Q: The target is a PqqD family protein from Pseudomonas: MPHLAANSHVIRSPELIATEMDGDIVMMHVRSGQYFGISGVGPRLWALLERPMTIEQMTNTIVSEYKVDEQTCRGDILIFVQALLDQGAAQII

The starting binder is a nanobody, numbered sequentially rather than by an antibody scheme: DVQLVESGGGLVQPGGSLRLSCAASGFTFSRYNMGWFRQAPGKEREFIGAISSDGSKTYYAVSEKGRFTISRDNSKNTLYLQMNSLRPEDTAVYYCAAIPAGFRVDIENNYPYWGQGTLVTVSS

This is the structural model for those sequences.
């Protein structure tokens, strides 16, 4: 499993095809054909990962845009990004 | 280690009710959305419904309209499925599963963590 450190930069994997469906994003790995779907805050986080991002940068962006507690937000973002890494939808650079 | 353990399955007559529980450990239960799936003999596993991490939103498959209620108790790390007006076609192994926030709850492949399942048999 990829290890996510405090200063790790994460970006979308280039191995995905993604399409928007009524505010959700459905993604497919080009090689495996596996499907994934994201909704809620997920699409916004996915958009941020178009360029390299740290958990802190993502957290700062989300708390500036949403009325949420920073520590709760950071925890949720960390879990979400780790899940993307585990699925191969994102990568550490 | 993440564990999800379903319980409450068994034999029930048509028209009866049953409440399933799913005990969770090894992760921060209150940060995960939770889902229920089932697999009938000879069929693919199907989504029943899901509940958000704080319990504020529920999602149900169209086919389960009105008969099933999903709830959770974050203080007990437990997910519930209340099934009413049971029919023979509800006979299946029922699974709970956990998924991080931000993912679509109705896609089986999004769920990293699964229980072992509990058998529900609806028969006279």
């Amino acid at each position: 499993m990829p290890h996510l450190a405090a200063n790790s930069h994460v970006i979308r994997s280039p191995e995905l095809i993604a399409t928007e469906m009524d505010g959700d994003i459905v993604m497919m790995h080009v090689r495996s054909g596996q499907y994934f779907g994201i909704s809620g805050v997920g699409p916004r986080l996915w958009a941020l990962l178009e360029r390299p991002m740290t958990i802190e940068q993502m957290t700062n962006t989300i708390v500036s845009e949403y009325k949420v507690d920073e520590q709760t937000c950071r925890g949720d973002i960390l879990i979400f990004v780790q899940a993307l890494l585990d699925q191969g939808a994102a990568q550490i650079i | 280690d993440v564990q999800l353990v379903e319980s409450g399955g068994g034999l029930v007559q048509p028209g009866g009710s049953l409440r399933l529980s799913c005990a969770a450990s090894g992760f921060t239960f209150s940060r995960y959305n939770m889902g229920w799936f089932r697999q009938a003999p000879g069929k693919e596993r199907e989504f029943i419904g899901a509940i958000s991490s704080d319990g504020s939103k529920t999602y149900y498959a169209v086919s389960e309209k009105g008969r099933f209620t999903i709830s959770r108790d974050n203080s007990k790390n437990t997910l519930y499925l209340q099934m009413n007006s049971l029919r023979p076609e509800d006979t299946a192994v029922y699974y709970c599963a956990a998924i991080p926030a931000g993912f679509r709850v109705d896609i089986e492949n999004n769920y990293p963590y699964w229980g072992q399942g509990t058998l529900v048999t609806v028969s006279s």

A: All the structures and binding effects discussed here come from computation, not measurement.

Q: What does R31Y+N110V do to the starting binder?

A: It is predicted to impair binding severely. In the parent sequence, the best design so far, CDR1 residue Arg31 forms a salt bridge with target Asp76, hydrogen-bonds to the Thr72 backbone and lies against Gly75 and Ile79. In CDR3, Asn110 touches target Phe36 and hydrogen-bonds to the Gly37 backbone. The candidate has no reliable bound model, so lost polar contacts are only a plausible cause.

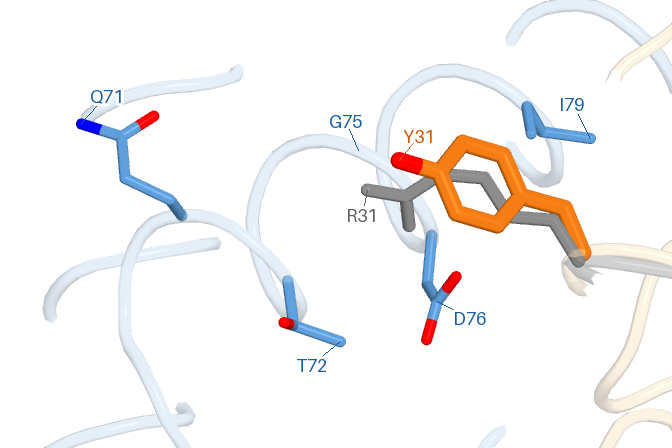
R31Y laid onto the parent pose near target Thr72, Asp76 and Ile79, with the old side chain gray, the new one orange and target residues blue. Throughout, dashed lines are the polar contacts of just the one model drawn; some don't hold up in repeat predictions, and the text doesn't count them.

Q: How about G102L+R104A?

A: Predicted binding is greatly impaired, and the candidate cannot be placed with confidence. These CDR3 residues normally pair backbone to backbone with the target, Gly102 with Ser39 and Arg104 with Gly37. Arg104 also forms a salt bridge with target Asp24. Leucine may crowd the pairing, but the two effects are not separated here.

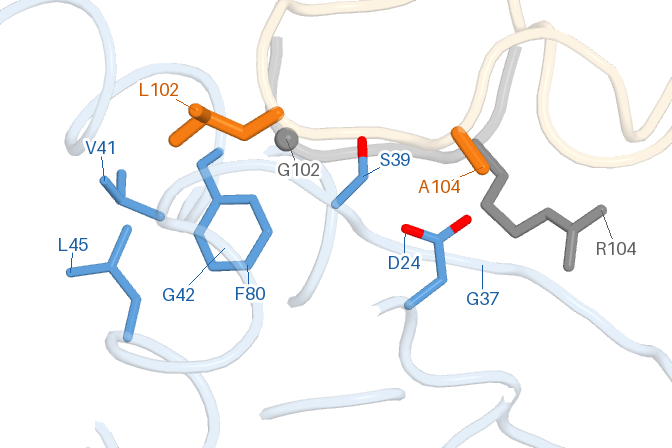
G102L+R104A beside target Asp24, Gly37 and Ser39.

Q: And I107G+N110F?

A: This pair is also predicted to impair binding heavily. Binder Ile107 and Asn110 both rest on Phe36, in a target strand. Glycine removes one packing side chain, while phenylalanine swaps a hydrogen-bonding amide for a bulky ring. Either could be responsible, and no trustworthy pose emerges.

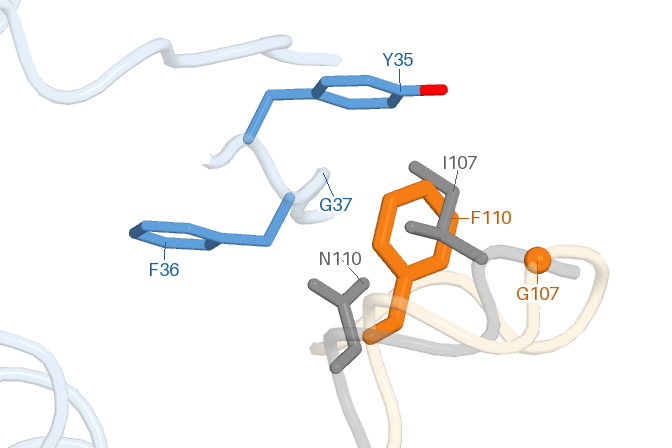
I107G+N110F with target Tyr35, Phe36 and Gly37.

Q: What happens with F103T alone?

A: That one replacement is predicted to impair binding sharply. Binder Phe103 nestles between target strand residue Ile38 and helix residues Phe80, Ala83 and Leu84. Threonine is probably too small and polar for this hydrophobic patch, though the model leaves its placement uncertain.

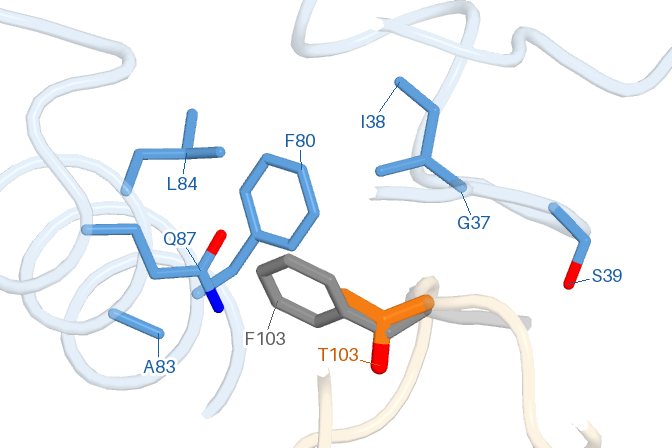
F103T laid onto the parent pose among target Ile38, Phe80, Ala83 and Leu84.

Q: What about R104T, next door?

A: Predicted binding is essentially unchanged. Threonine gives up the salt bridge to target Asp24, but keeps the backbone pairing with Gly37 and adds hydrogen bonds to Ser39 and the Ile38 backbone. These may compensate, suggesting that a positive charge is optional here. The parent sequence keeps Arg104.

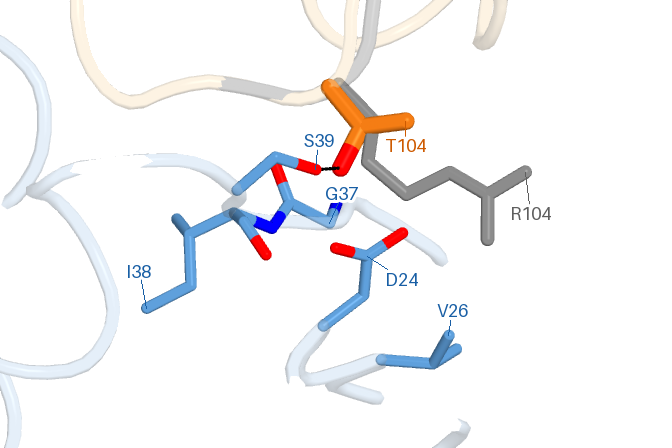
R104T near target Asp24, Gly37, Ile38 and Ser39.

Q: How does G102I+F103L fare?

A: It is predicted to impair binding greatly, with no dependable docking arrangement. Isoleucine adds a branched side chain where the binder backbone meets target Ser39, and leucine offers the hydrophobic patch less surface than phenylalanine. Both could contribute.

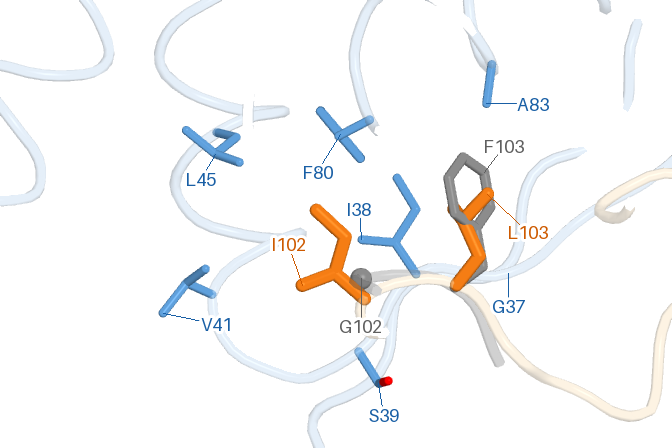
G102I+F103L with target Ile38, Ser39 and Phe80.

Q: What does N110S do?

A: It is predicted to improve binding, and it joins the parent sequence. Serine keeps the hydrogen bond to the target Gly37 backbone while giving up packing against Phe36. Meanwhile, binder Phe103 reaches target Phe36, binder Ile107 meets target Tyr35, and binder Asn109 hydrogen-bonds to that tyrosine's backbone. The shorter side chain may let CDR3 settle more closely along the strand.

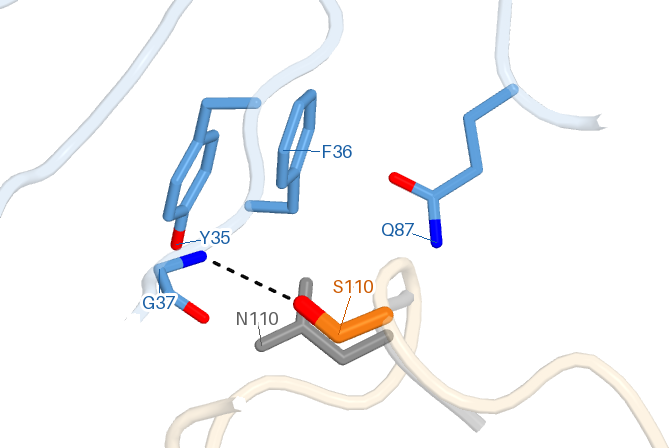
N110S beside target Tyr35, Phe36 and Gly37.

Q: And I99V+N109G?

A: Together they are predicted to improve binding, so both are carried forward. Binder position 99 has no persistent target contact with either side chain. Gly109 loses the hydrogen bond to target Tyr35 and only grazes Tyr35, Phe36 and Gln87, while binder Arg104 gains packing against target Ser39. Glycine might relax the loop, but the contacts do not clearly explain the gain or assign it to either replacement.

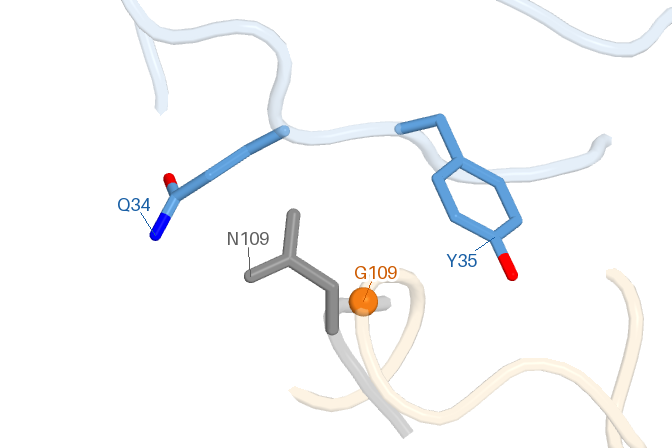
N109G near target Gln34 and Tyr35.

Q: What comes of Y32Q+G102T?

A: A large impairment of binding is predicted, without a credible bound structure. Glutamine removes the CDR1 ring that leans on target Ile79, and threonine adds bulk at the backbone pairing with target Ser39. This fits a need for glycine at binder position 102 without isolating it.

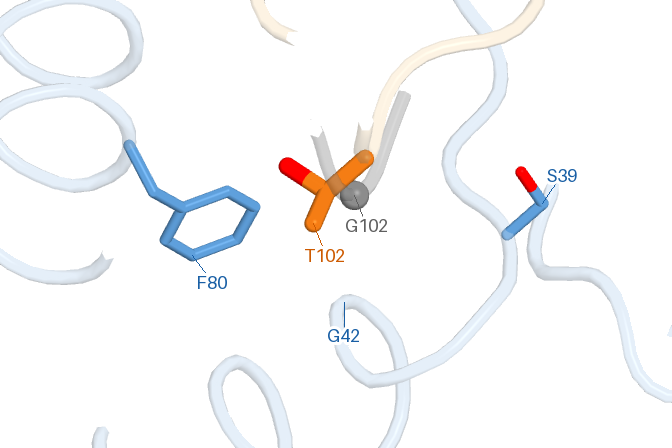
G102T with target Ser39, Gly42 and Phe80.

Q: How about R31H+R104E?

A: This candidate is predicted to impair binding strongly. Binder His31 still touches target Gly75 and Ile79, but a hydrogen bond replaces the Asp76 salt bridge, and the bond to Thr72 disappears. Binder Glu104 keeps its packing and backbone pairing, yet brings a negative charge close to target Asp24. Since threonine is tolerated at 104 in the starting binder, repulsion or the weaker CDR1 contacts seem likelier causes than the loss of Arg104 itself.

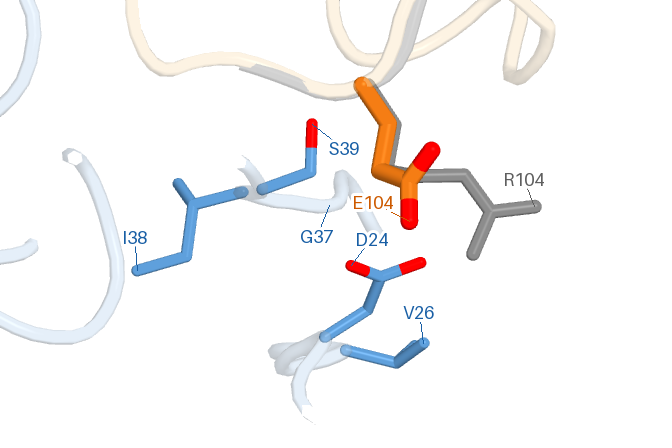
R104E beside target Asp24, Gly37 and Ser39.

Q: What is the effect of F103R?

A: Binding is predicted to be severely impaired, and no pose is convincing. The parent's ring now contacts target Phe36 as well as Ile38, Phe80, Ala83 and Leu84. Burying arginine's charge among those nonpolar side chains would probably be costly.

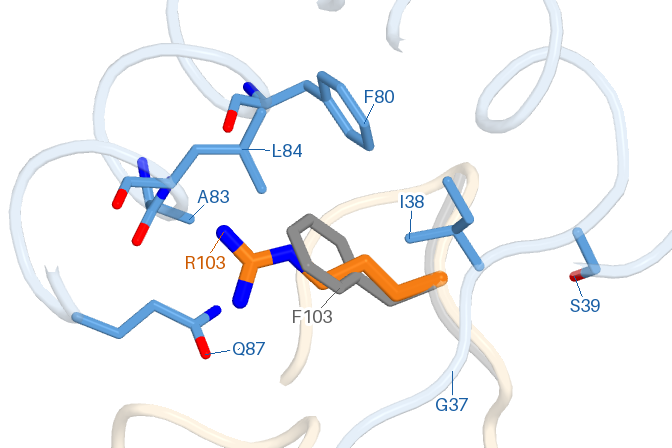
F103R laid onto the parent pose among target Ile38, Phe80, Ala83 and Leu84.

Q: And G102I+S110F?

A: The pair is predicted to impair binding greatly. Both replacements enlarge small binder residues that hydrogen-bond to the target backbone, at Ser39 and Gly37, and phenylalanine lacks serine's hydroxyl. Crowding is a reasonable guess, although the complex is too uncertain to show it.

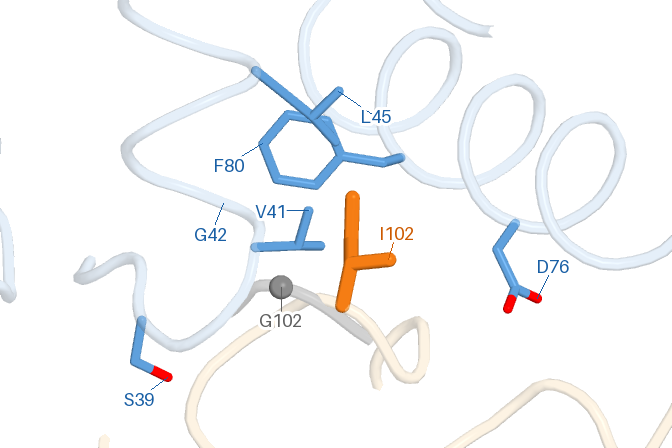
G102I laid onto the parent pose near target Ser39, Val41, Gly42 and Phe80.

Q: What does P112S do?

A: It is predicted to improve binding and becomes part of the parent sequence. Pro112, late in CDR3, has no lasting target contact, and serine only brushes target Ala83. So faint a contact explains little; releasing proline's backbone constraint may help the loop.

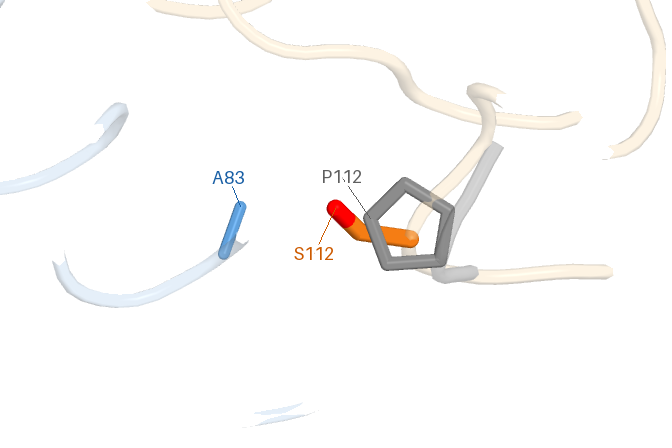
P112S near target Ala83.

Q: How does F103I compare with that parent?

A: It is predicted to impair binding markedly. Isoleucine retains target Phe80 but loses Phe36, Ile38, Ala83 and Leu84. Binder Pro100 gains contact with target Ala83, while binder Arg104 stops packing against target Ser39. Hydrophobicity alone seems insufficient without the ring's reach and flat shape.

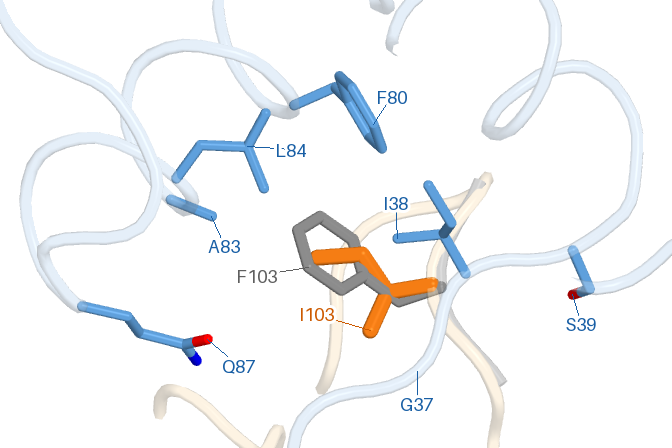
F103I among target Ile38, Phe80, Ala83 and Leu84.

Q: What about I107G by itself?

A: Predicted binding is heavily impaired. Glycine leaves nothing to rest on target Phe36, and binder Arg104 again loses its packing with target Ser39. The isoleucine side chain appears to brace CDR3 against the strand.

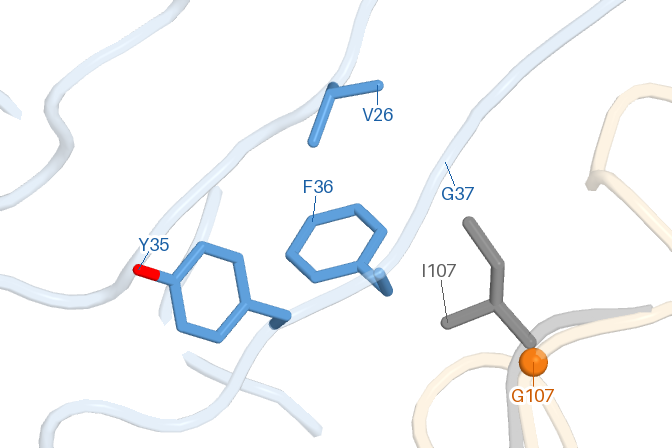
I107G with target Val26, Tyr35 and Phe36.

Q: And A101G+G109D?

A: These replacements are predicted to impair binding sharply. Binder position 101 only skims target Phe80 before and after. Binder Asp109 gains packing with target Gln34, and the backbone of binder Ser110 gains a hydrogen bond to target Gln87. Added contacts do not explain the decline; moving a glycine within CDR3 may change the loop's preferred shape.

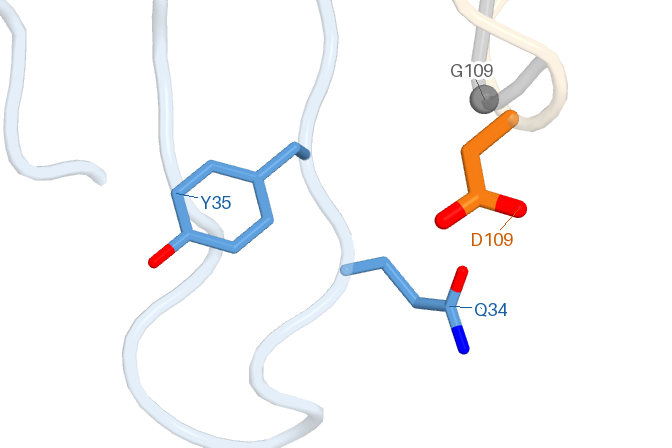
G109D beside target Gln34 and Tyr35.

Q: What happens with I107L?

A: It is predicted to impair binding, though less than glycine does. Leucine still lies against target Phe36, but the packing between binder Arg104 and target Ser39 goes. Isoleucine's branching may position the loop better.

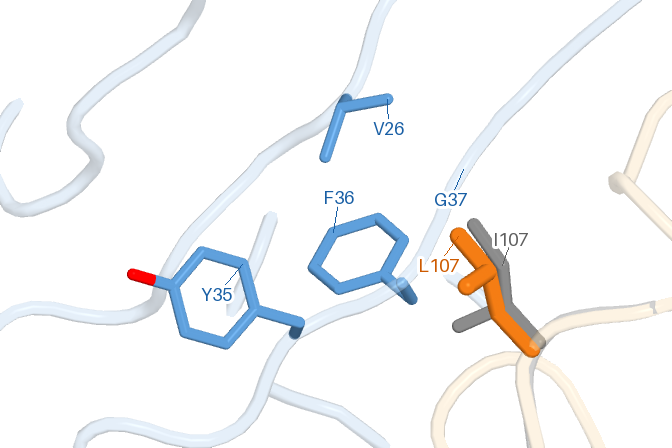
I107L near target Val26, Tyr35 and Phe36.

Q: And I107L+S110T?

A: Here the predicted impairment of binding is large. Both new residues touch target Phe36, and Thr110 keeps the bond to target Gly37 while its backbone adds one to Gln87. Binder Arg104 again loses packing with target Ser39. Because leucine alone costs less, threonine's extra methyl group probably adds a penalty.

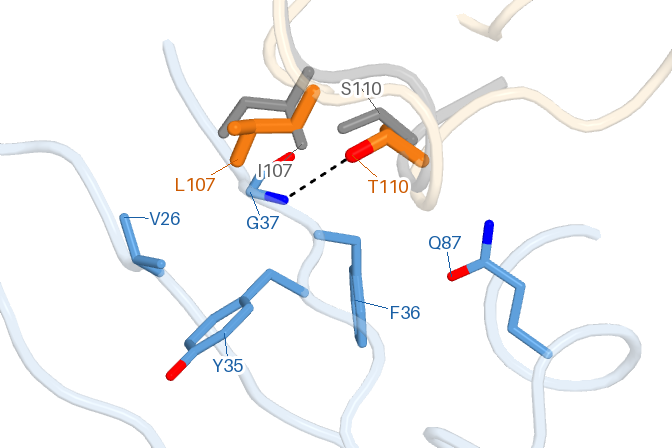
I107L+S110T with target Phe36, Gly37 and Gln87.

Q: How does S110D fare?

A: It is predicted to impair binding greatly. Aspartate keeps a hydrogen bond to the target Gly37 backbone and presses against Phe36 and Gly37. However, binder Phe103 and Arg104 lose their packing with target Phe36 and Ser39, respectively. A larger residue may displace the loop, and partly burying a charge could add to the cost.

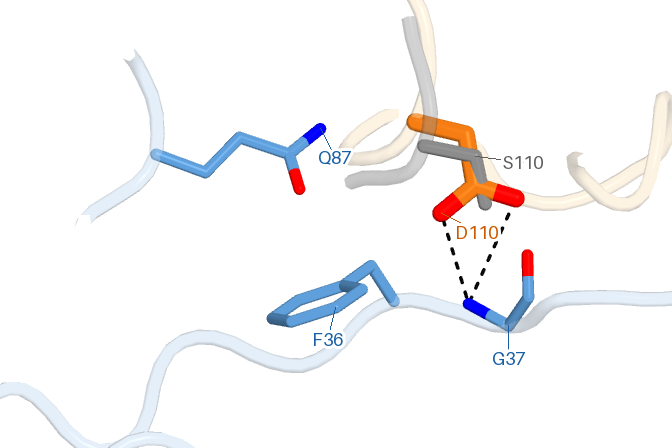
S110D beside target Phe36, Gly37 and Gln87.

Q: Which design is best overall?

A: The one carrying I99V+N109G+N110S+P112S, which is predicted to improve binding greatly over the start and has a confidently modelled interface. Its sequence is: DVQLVESGGGLVQPGGSLRLSCAASGFTFSRYNMGWFRQAPGKEREFIGAISSDGSKTYYAVSEKGRFTISRDNSKNTLYLQMNSLRPEDTAVYYCAAVPAGFRVDIEGSYSYWGQGTLVTVSS

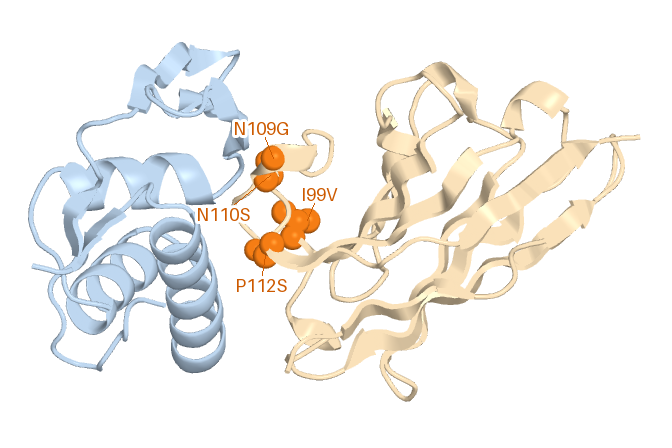
The final complex, with the target pale blue, the binder pale orange and side chains that differ from the start as orange spheres.

Q: What does this target want from a binder?

A: The predictions favor a CDR3 that pairs its backbone with target Gly37 and Ser39 and sets Phe103 among target Phe36, Ile38, Phe80, Ala83 and Leu84. They also favor isoleucine at binder position 107 against target Phe36, and a small hydrogen-bonding serine at 110 facing target Gly37. Binder position 104 accepts arginine or, in the starting design, threonine. Along the target helix, binder Arg31 pairs with target Asp76 and joins binder Tyr32 and Pro100 around target Ile79, though their individual contributions are untested. Binder Ser112 and the Val99 and Gly109 pair help with little direct contact, perhaps through loop shape.

On the binder, the predictions argue against smaller or charged residues at 103, glycine or leucine at 107, and residues larger than serine at 110. Side chains at 102 and a negative charge facing target Asp24 also look unfavorable, although that evidence comes only from combined replacements.